# Side-chain replacements at a nanobody interface with a DUF4878 protein

The site posed a mixed chemical problem: leucine-rich helices and a cluster of phenylalanines lay beside a charged strand, so a binder had to cover nonpolar surface while satisfying nearby polar groups. The target was a DUF4878 domain-containing protein from Ignavibacteria, and the binder was a 112-residue nanobody. All structures and effects were computed, and none came from experiment.

Target sequence: MKKMISFSLLILFSFTLMKCGSSPGPGDTVKEFFDAAENNNVEAASNLLAPELKTLLGEKKLEKALGEQSKEIKEKGGISDIEIFDEKIEETSATLKFKITYGNGEVKEDKAKLIKTEDGWKIGASK

Starting nanobody: EVQLVESGGGLVQAGGSLRLSCVASGISDVGWVQAWYRQPPGNERDWVATIFFMLKIYADSVKGRFTVSRDNAKNTLYLQMNSLEPEDTATYYCWDYDDDIWGQGTLVTVSS

Structure prediction before any mutation:
């Protein structure tokens, strides 16, 4: 009937839908950052930061801070949810707010600024 | 225009604690990268701590004793200073990277 066609079309449709956001948006970048931080993937988290910001903060000290953040996330029971809101996207810059809910029930809200680079959106601002 | 005002400085005995506040006004959203600096008497301004996003970065001399935090709803940056030493005596300044502005400073004196 439509099993093979539906299966093939669903796979292509799902793949196409995932490719609609082929480059992660600003909100996706924030979520990727926290996923990397939760998994203690310091290199991945650092690579989502704008180069100017990495220079300002110092790579060695940033690496230590990311490791401490990973520990804090684990102590709070991990991240159970990240909500993105108030997203304002321009051609080369974006701002947003987000809310993190931890496994222990704690909630934190913060804001992010992002810039669009050749490698996608990065957390930070260009001066 | 954004203005930063520090408060909470004072005279404290070695081993004591103080909490500094830096209140931002003028713009609805406070800057995103914020820091504390300090200037010991007769010396240059030294970096103390930076908060950016949810990351907190400290100078080696204060790590484990000082904690930076912020409350975006109150547009306020905090510095919790514990186990204070006479070498922590300085005027403490908050700084906003986004607007490149400084507060007026608040004096902390730690007596032995």

Residues were numbered sequentially along each chain, without an antibody numbering scheme. Each round made several binder replacements in the incumbent, the best design up to that point.

## CDR2 and its neighbours

Round 1 combined p.Phe52Tyr, p.Met54Gln and p.Ile57Phe. Phe52 had rested on target Leu49, Leu53, Leu57 and Ile123, Met54 on target Phe34, Phe98, Ile100, Lys108 and Asp110, and Ile57 on target Leu57, Lys61 and Ala65. Predicted affinity stayed about the same, and the incumbent remained. Tyr52 hydrogen-bonded to the target's Ile123 backbone and Gln54 to its Lys108 and Asp110, while Phe57 reached its Leu62. The new bonds may only have repaid the cost of burying polar groups.

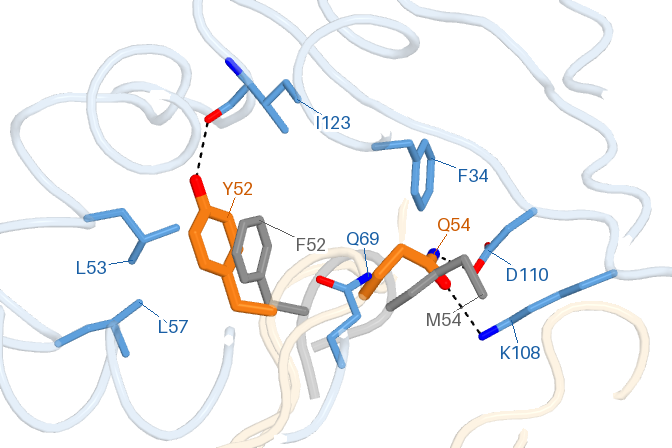
Replacements p.Met54Gln and p.Phe52Tyr near target Lys108, Asp110 and Ile123, with old side chains gray, new ones orange and target residues blue. Here and below, any dashes link polar atoms that lie close in one sampled model; the text counts only contacts that most of the models share.

Round 2 introduced p.Asp29Gln, p.Val30Asn and p.Met54Trp. Asp29 had grazed target Lys111, Val30 had bonded to it through the backbone, and Met54 had adjoined the phenylalanine cluster. Adopting these was expected to leave binding essentially unchanged, so they were dropped. Each new residue kept its predecessor's partners, suggesting that extra bulk at 54 offered little.

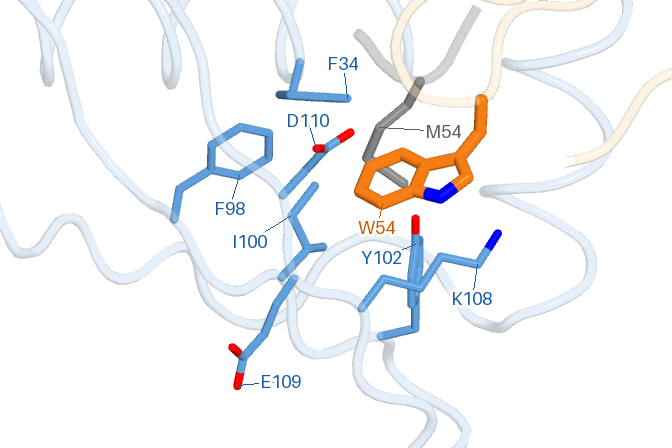
Replacement p.Met54Trp beside target Phe34, Phe98 and Ile100.

Round 3 brought together p.Val30Asn, p.Phe52Tyr and p.Ile57Leu, at residues that had touched target Lys111, the leucine patch and the Lys61 helix, respectively. Better binding was predicted, and the variant became the incumbent. Tyr52 now met target Leu53 and Gly124, while Asn30 and Leu57 preserved the earlier contacts. Binder Asp98 lost its salt bridge to target Lys113, and the contacts did not explain the gain.

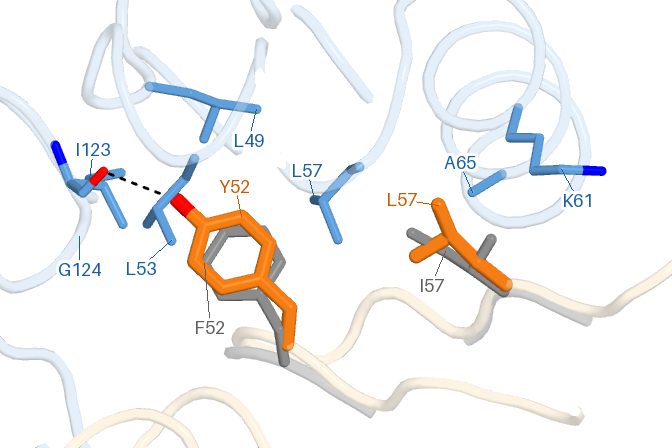
Replacements p.Phe52Tyr and p.Ile57Leu near target Leu53, Leu57, Lys61 and Gly124.

Round 4 tested p.Tyr52Glu, p.Leu55Val and p.Leu57Phe. Tyr52 had contacted target Leu53 and Gly124, Leu55 target Ala65, Leu66 and Gln69, and binder Leu57 the Lys61 helix. The modelled outcome for target engagement was a loss. Glu52 gave up target Gly124 and Val55 target Gln69, although Phe57 added target Leu62. A carboxylate against leucine was one plausible penalty.

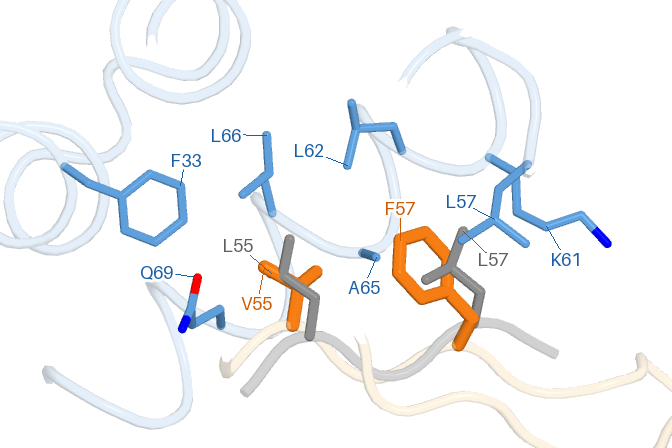
Replacements p.Leu55Val and p.Leu57Phe against target Leu62, Ala65, Leu66 and Gln69.

## The Lys111 strand and the phenylalanine cluster

Round 5 comprised p.Gly31Thr, p.Trp32Leu and p.Phe53Ile. Gly31 had brushed target Lys111, Trp32 had covered target Ala112 and Lys113, and Phe53 had sat among target Val30, Phe33, Phe34, Phe98, Ala112 and Ile123. Grafting these onto the incumbent improved its predicted grip, and they were retained. Leu32 added target Lys111 and Ala125. Ile53 kept target Phe33 and Ile123 and made a backbone hydrogen bond to target Gln69, while binder Lys56 paired with target Glu72. The smaller hydrophobes may have let both loops seat better.

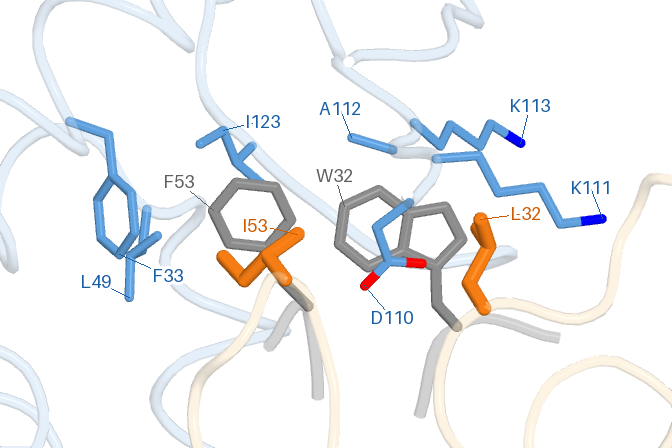
Replacements p.Phe53Ile and p.Trp32Leu near target Phe33, Lys111, Lys113 and Ile123.

Round 6 applied p.Ser28Thr, p.Met54Gly and p.Asp99Asn. Ser28 had skimmed target Lys111, Met54 had touched target Phe34, Ile100, Lys108 and Asp110, and Asp99 had lacked a stable partner. The changes seemed to help computed binding and were carried forward. Gly54 made little contact and Asn99 no lasting one, but the Thr28 and Tyr58 backbones bonded to target Lys111 and Lys61, respectively, and Leu55 reached target Leu62. Glycine's flexibility may have eased the CDR2 turn, though its contribution was not isolated.

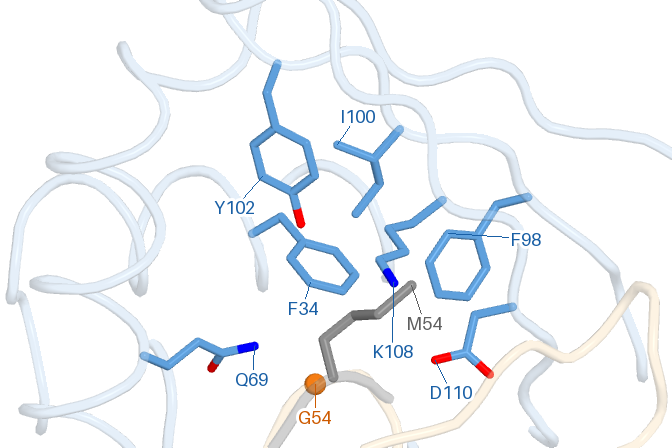
Replacement p.Met54Gly near target Phe34, Ile100, Lys108 and Asp110.

Round 7 joined p.Leu32Gly, p.Tyr52His and p.Tyr58Trp. Leu32 had lain along target Lys111 to Lys113 and Ala125, and Tyr58 had bonded to target Lys61. Tyr52, by then, touched target Leu53, Ala112, Ile123 and Gly124 and hydrogen-bonded to the Lys113 and Gly124 backbones. Predicted affinity fell sharply. Trp58 kept its bond, but Gly32 disengaged, His52 retained only target Leu53, and the Thr28 and Thr31 backbones released target Lys111. The strand had probably lost its main supports.

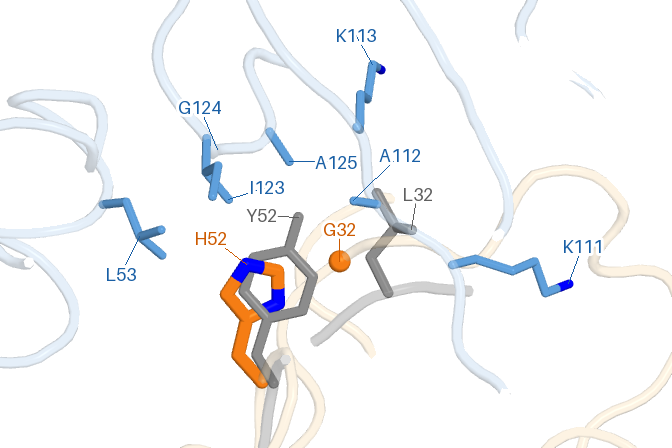
Replacements p.Tyr52His and p.Leu32Gly near target Leu53, Lys113 and Gly124.

Round 8 involved p.Asp29Leu, p.Ile53Leu and p.Leu57Phe. Asp29 had lightly met target Lys111, Ile53 target Phe33, Ile123 and Gln69, and binder Leu57 the Lys61 helix. Taking these on was expected to cost much binding. Leu29 found no partner, binder Leu53 exchanged target Phe33 for Phe34 and Phe98, and Phe57 added target Leu62. Thr28, Thr31 and Leu32 all left target Lys111, suggesting that CDR1 had been displaced.

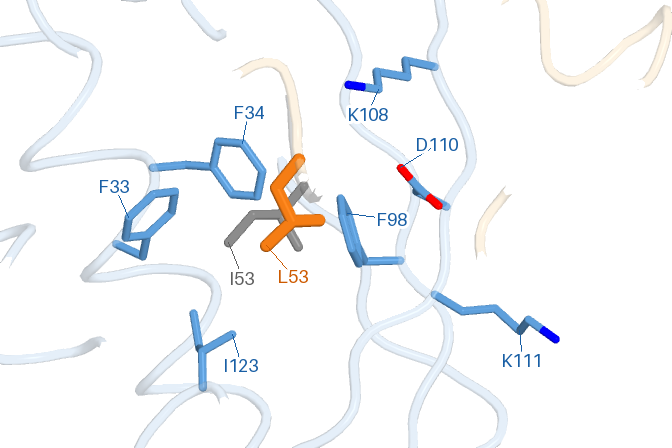
Replacement p.Ile53Leu among target Phe33, Phe34, Phe98 and Ile123.

## The helical face and the CDR2 turn

Round 9 combined p.Leu55Phe, p.Lys56Val and p.Leu57Lys. Leu55 had nestled against target Phe33, Leu62, Ala65 and Leu66, Lys56 had paired with target Glu72, and binder Leu57 had touched target Leu57, Lys61 and Ala65. Much worse binding was predicted. Phe55 traded target Leu62 and Ala65 for Gln69, Val56 lost the salt bridge, and Lys57 touched only the like-charged target Lys61. Both shape and charge complementarity probably suffered.

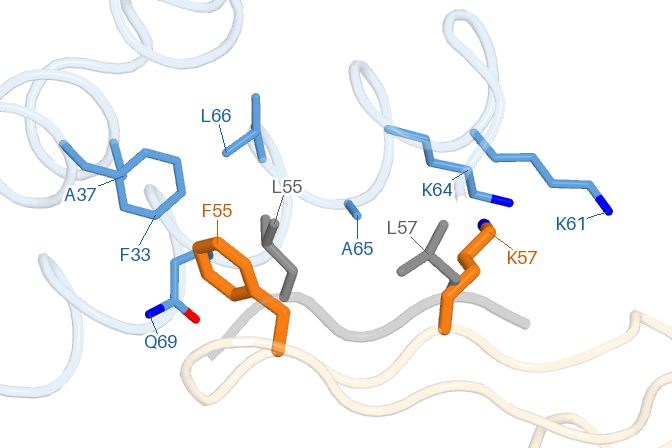
Replacements p.Leu55Phe and p.Leu57Lys beside target Phe33, Lys61, Ala65 and Leu66.

Round 10 introduced p.Gly54Val, p.Tyr58Trp and p.Asp100Thr. Gly54 had grazed target Gln69 and Asp110, Tyr58 had bonded to target Lys61, and Asp100 had brushed target Lys127. Modelled engagement declined. Val54 gained target Phe34 and a backbone bond to Asp110, and Thr100 bonded to target Lys127. However, Ile53, Leu55 and Trp58 let go of target Gln69, Leu62 and Lys61, respectively, as though CDR2 had shifted away from the helix.

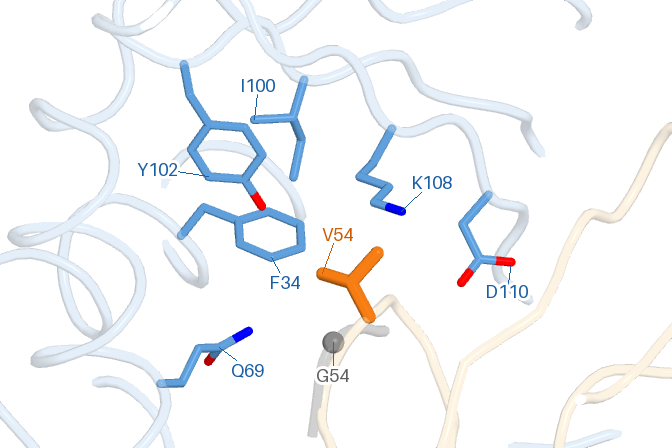
Replacement p.Gly54Val near target Phe34, Gln69 and Asp110.

## Across the strand, helix and C-terminal tail

Round 11 tested p.Thr31Tyr, p.Ile53His and p.Asp98Asn. Thr31 had bonded to target Lys111, Ile53 had contacted target Phe33, Ile123 and Gln69, and Asp98 had bonded to the target's Ser126 backbone. The incumbent's predicted grip loosened greatly. Tyr31 took over the strand contacts of Leu32, and Asn98 switched to target Ala125. His53 added hydrogen bonds to target Lys108, Asp110 and Lys111, which apparently could not make up for its lost nonpolar contacts.

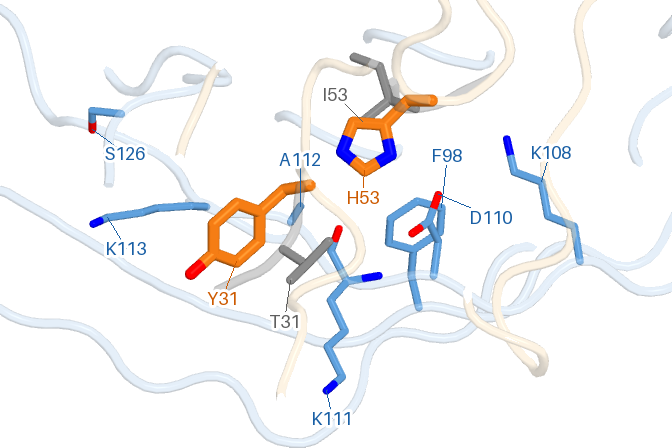
Replacements p.Ile53His and p.Thr31Tyr beside target Lys108, Asp110, Lys111 and Lys113.

Round 12 comprised p.Asp29Phe, p.Leu32Ser and p.Thr50Ser. Leu32 had covered the strand, whereas Asp29 and Thr50 had only skimmed target Lys111 and Leu57, respectively. The set seemed to hurt computed binding. Ser50 remained marginal, Phe29 and Ser32 had no lasting partners, and the Thr28 and Thr31 backbone bonds disappeared. Serine was presumably too short and polar to substitute for leucine.

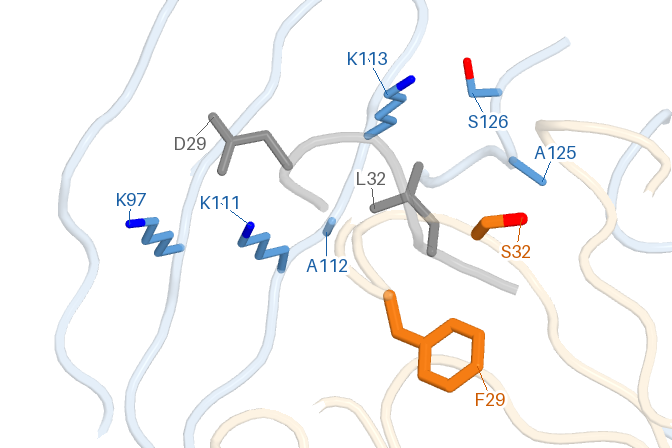
Replacements p.Leu32Ser and p.Asp29Phe near target Lys111, Lys113 and Ala125.

Round 13 applied p.Tyr52Ser, p.Ile53Phe and p.Gly54Met. Tyr52 had bridged the target's strand and tail, Ile53 had touched target Phe33 and Ile123, and Gly54 had been nearly free. Predicted affinity went down. Phe53 and Met54 refilled the phenylalanine cluster, but Ser52 made only faint contact, Leu55 lost target Leu62 and Ala65, and the Lys56 salt bridge broke. Those losses evidently outweighed the restored burial.

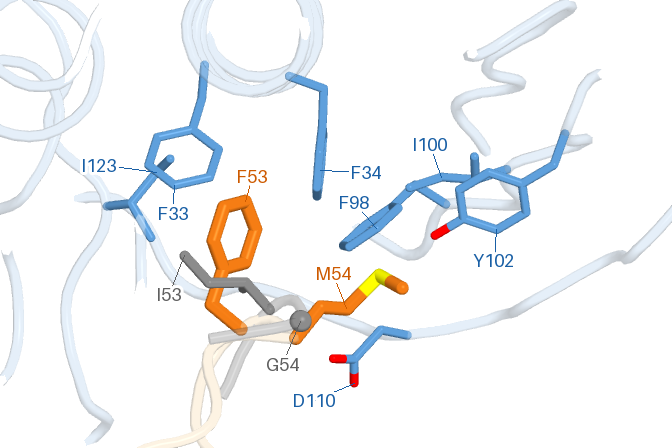
Replacements p.Ile53Phe and p.Gly54Met among target Phe33, Phe34, Phe98 and Ile100.

Round 14 joined p.Leu32Ser, p.Gly54Lys and p.Asp98Ser. Leu32 had lain on the strand, Gly54 near target Asp110, and Asp98 against target Ser126. Adopting them was expected to weaken binding severely. Lys54 formed a salt bridge with target Asp110, but Ser32 disengaged, Ser98 retained only slight contact, and Tyr52 lost target Ala112 and Lys113. The ion pair seemingly could not offset a poorly held strand.

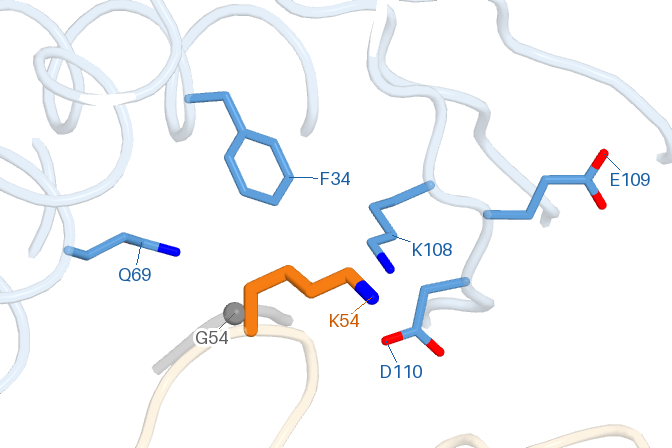
Replacement p.Gly54Lys near target Phe34, Lys108 and Asp110.

Round 15 involved p.Leu55Gln, p.Leu57Phe and p.Asp100Leu. Both leucines had lined the Lys61 helix, and Asp100 had grazed target Lys127. The prediction was for much poorer binding. Gln55 touched only target Gln69, Phe57 lost target Lys61, and Leu100 found no partner. A polar amide probably suited the hollow beside target Leu62 and Leu66 poorly.

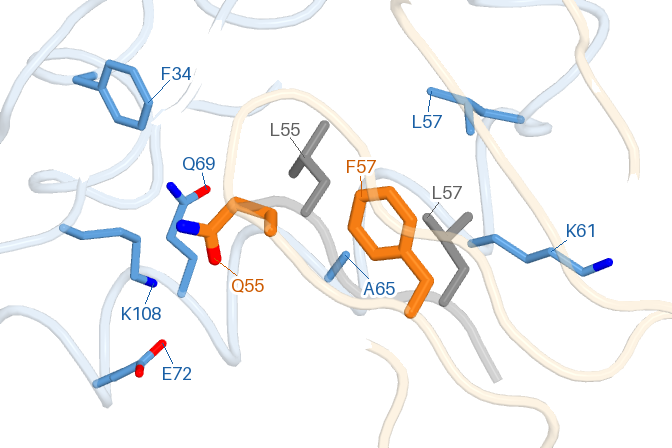
Replacements p.Leu55Gln and p.Leu57Phe near target Leu57, Lys61, Ala65 and Gln69.

Round 16 combined p.Ile53Val, p.Asp98Tyr and p.Asp100Tyr. Ile53 had reached target Phe33 and Ile123, and the aspartates had faced target Ser126 and Lys127. The modelled effect on engagement was a loss. Val53 fell short of target Ile123, Tyr98 touched target Ser126 without a hydrogen bond, and Tyr100 made no stable contact. Removing acids near the target's terminal lysine may also have contributed.

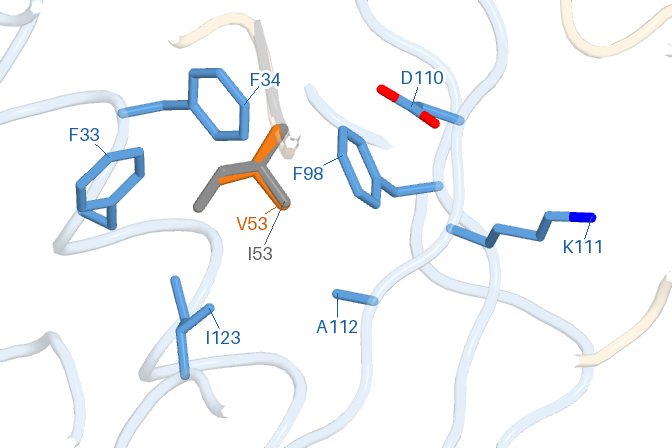
Replacement p.Ile53Val near target Phe33 and Ile123.

## The interface as a whole

The round 6 variant, which accumulated the replacements of rounds 3, 5 and 6, was the best overall. It was predicted to bind far better than the starting nanobody, with a confidently modelled interface.

Final nanobody: EVQLVESGGGLVQAGGSLRLSCVASGITDNTLVQAWYRQPPGNERDWVATIYIGLKLYADSVKGRFTVSRDNAKNTLYLQMNSLEPEDTATYYCWDYDNDIWGQGTLVTVSS

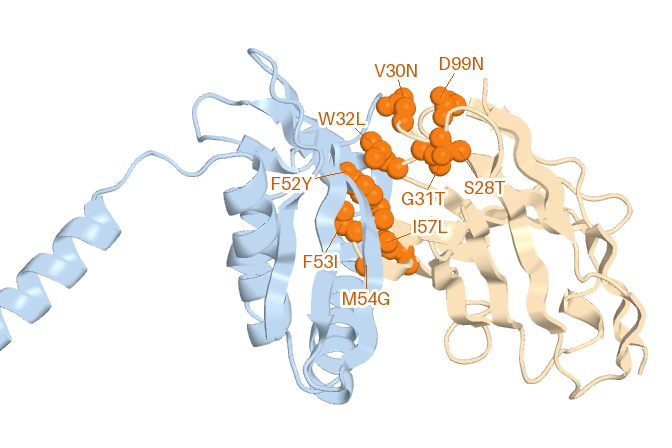
The final complex, with the target pale blue, the binder pale orange and side chains differing from the start shown as orange spheres.

Because replacements came in groups, preferences at single positions remained inferences. Along the target's Lys111 strand, the predictions favored leucine at binder position 32, with backbone hydrogen bonds from Thr28 and Thr31. They favored tyrosine at 52, offering both a ring and a hydroxyl between strand and tail, and isoleucine at 53, spanning target Phe33 and Ile123, followed by glycine at 54. The helical face suited leucines at 55 and 57 and a lysine at 56 opposite target Glu72, while Asp98 held the tail at target Ser126.

The predictions disfavored sets that truncated 32 or 52, put polar side chains at 53, 55 or 57, or placed large hydrophobes at the peripheral positions 29 and 100. Above all, they argued against filling the phenylalanine cluster at the expense of the hold on strand and helix.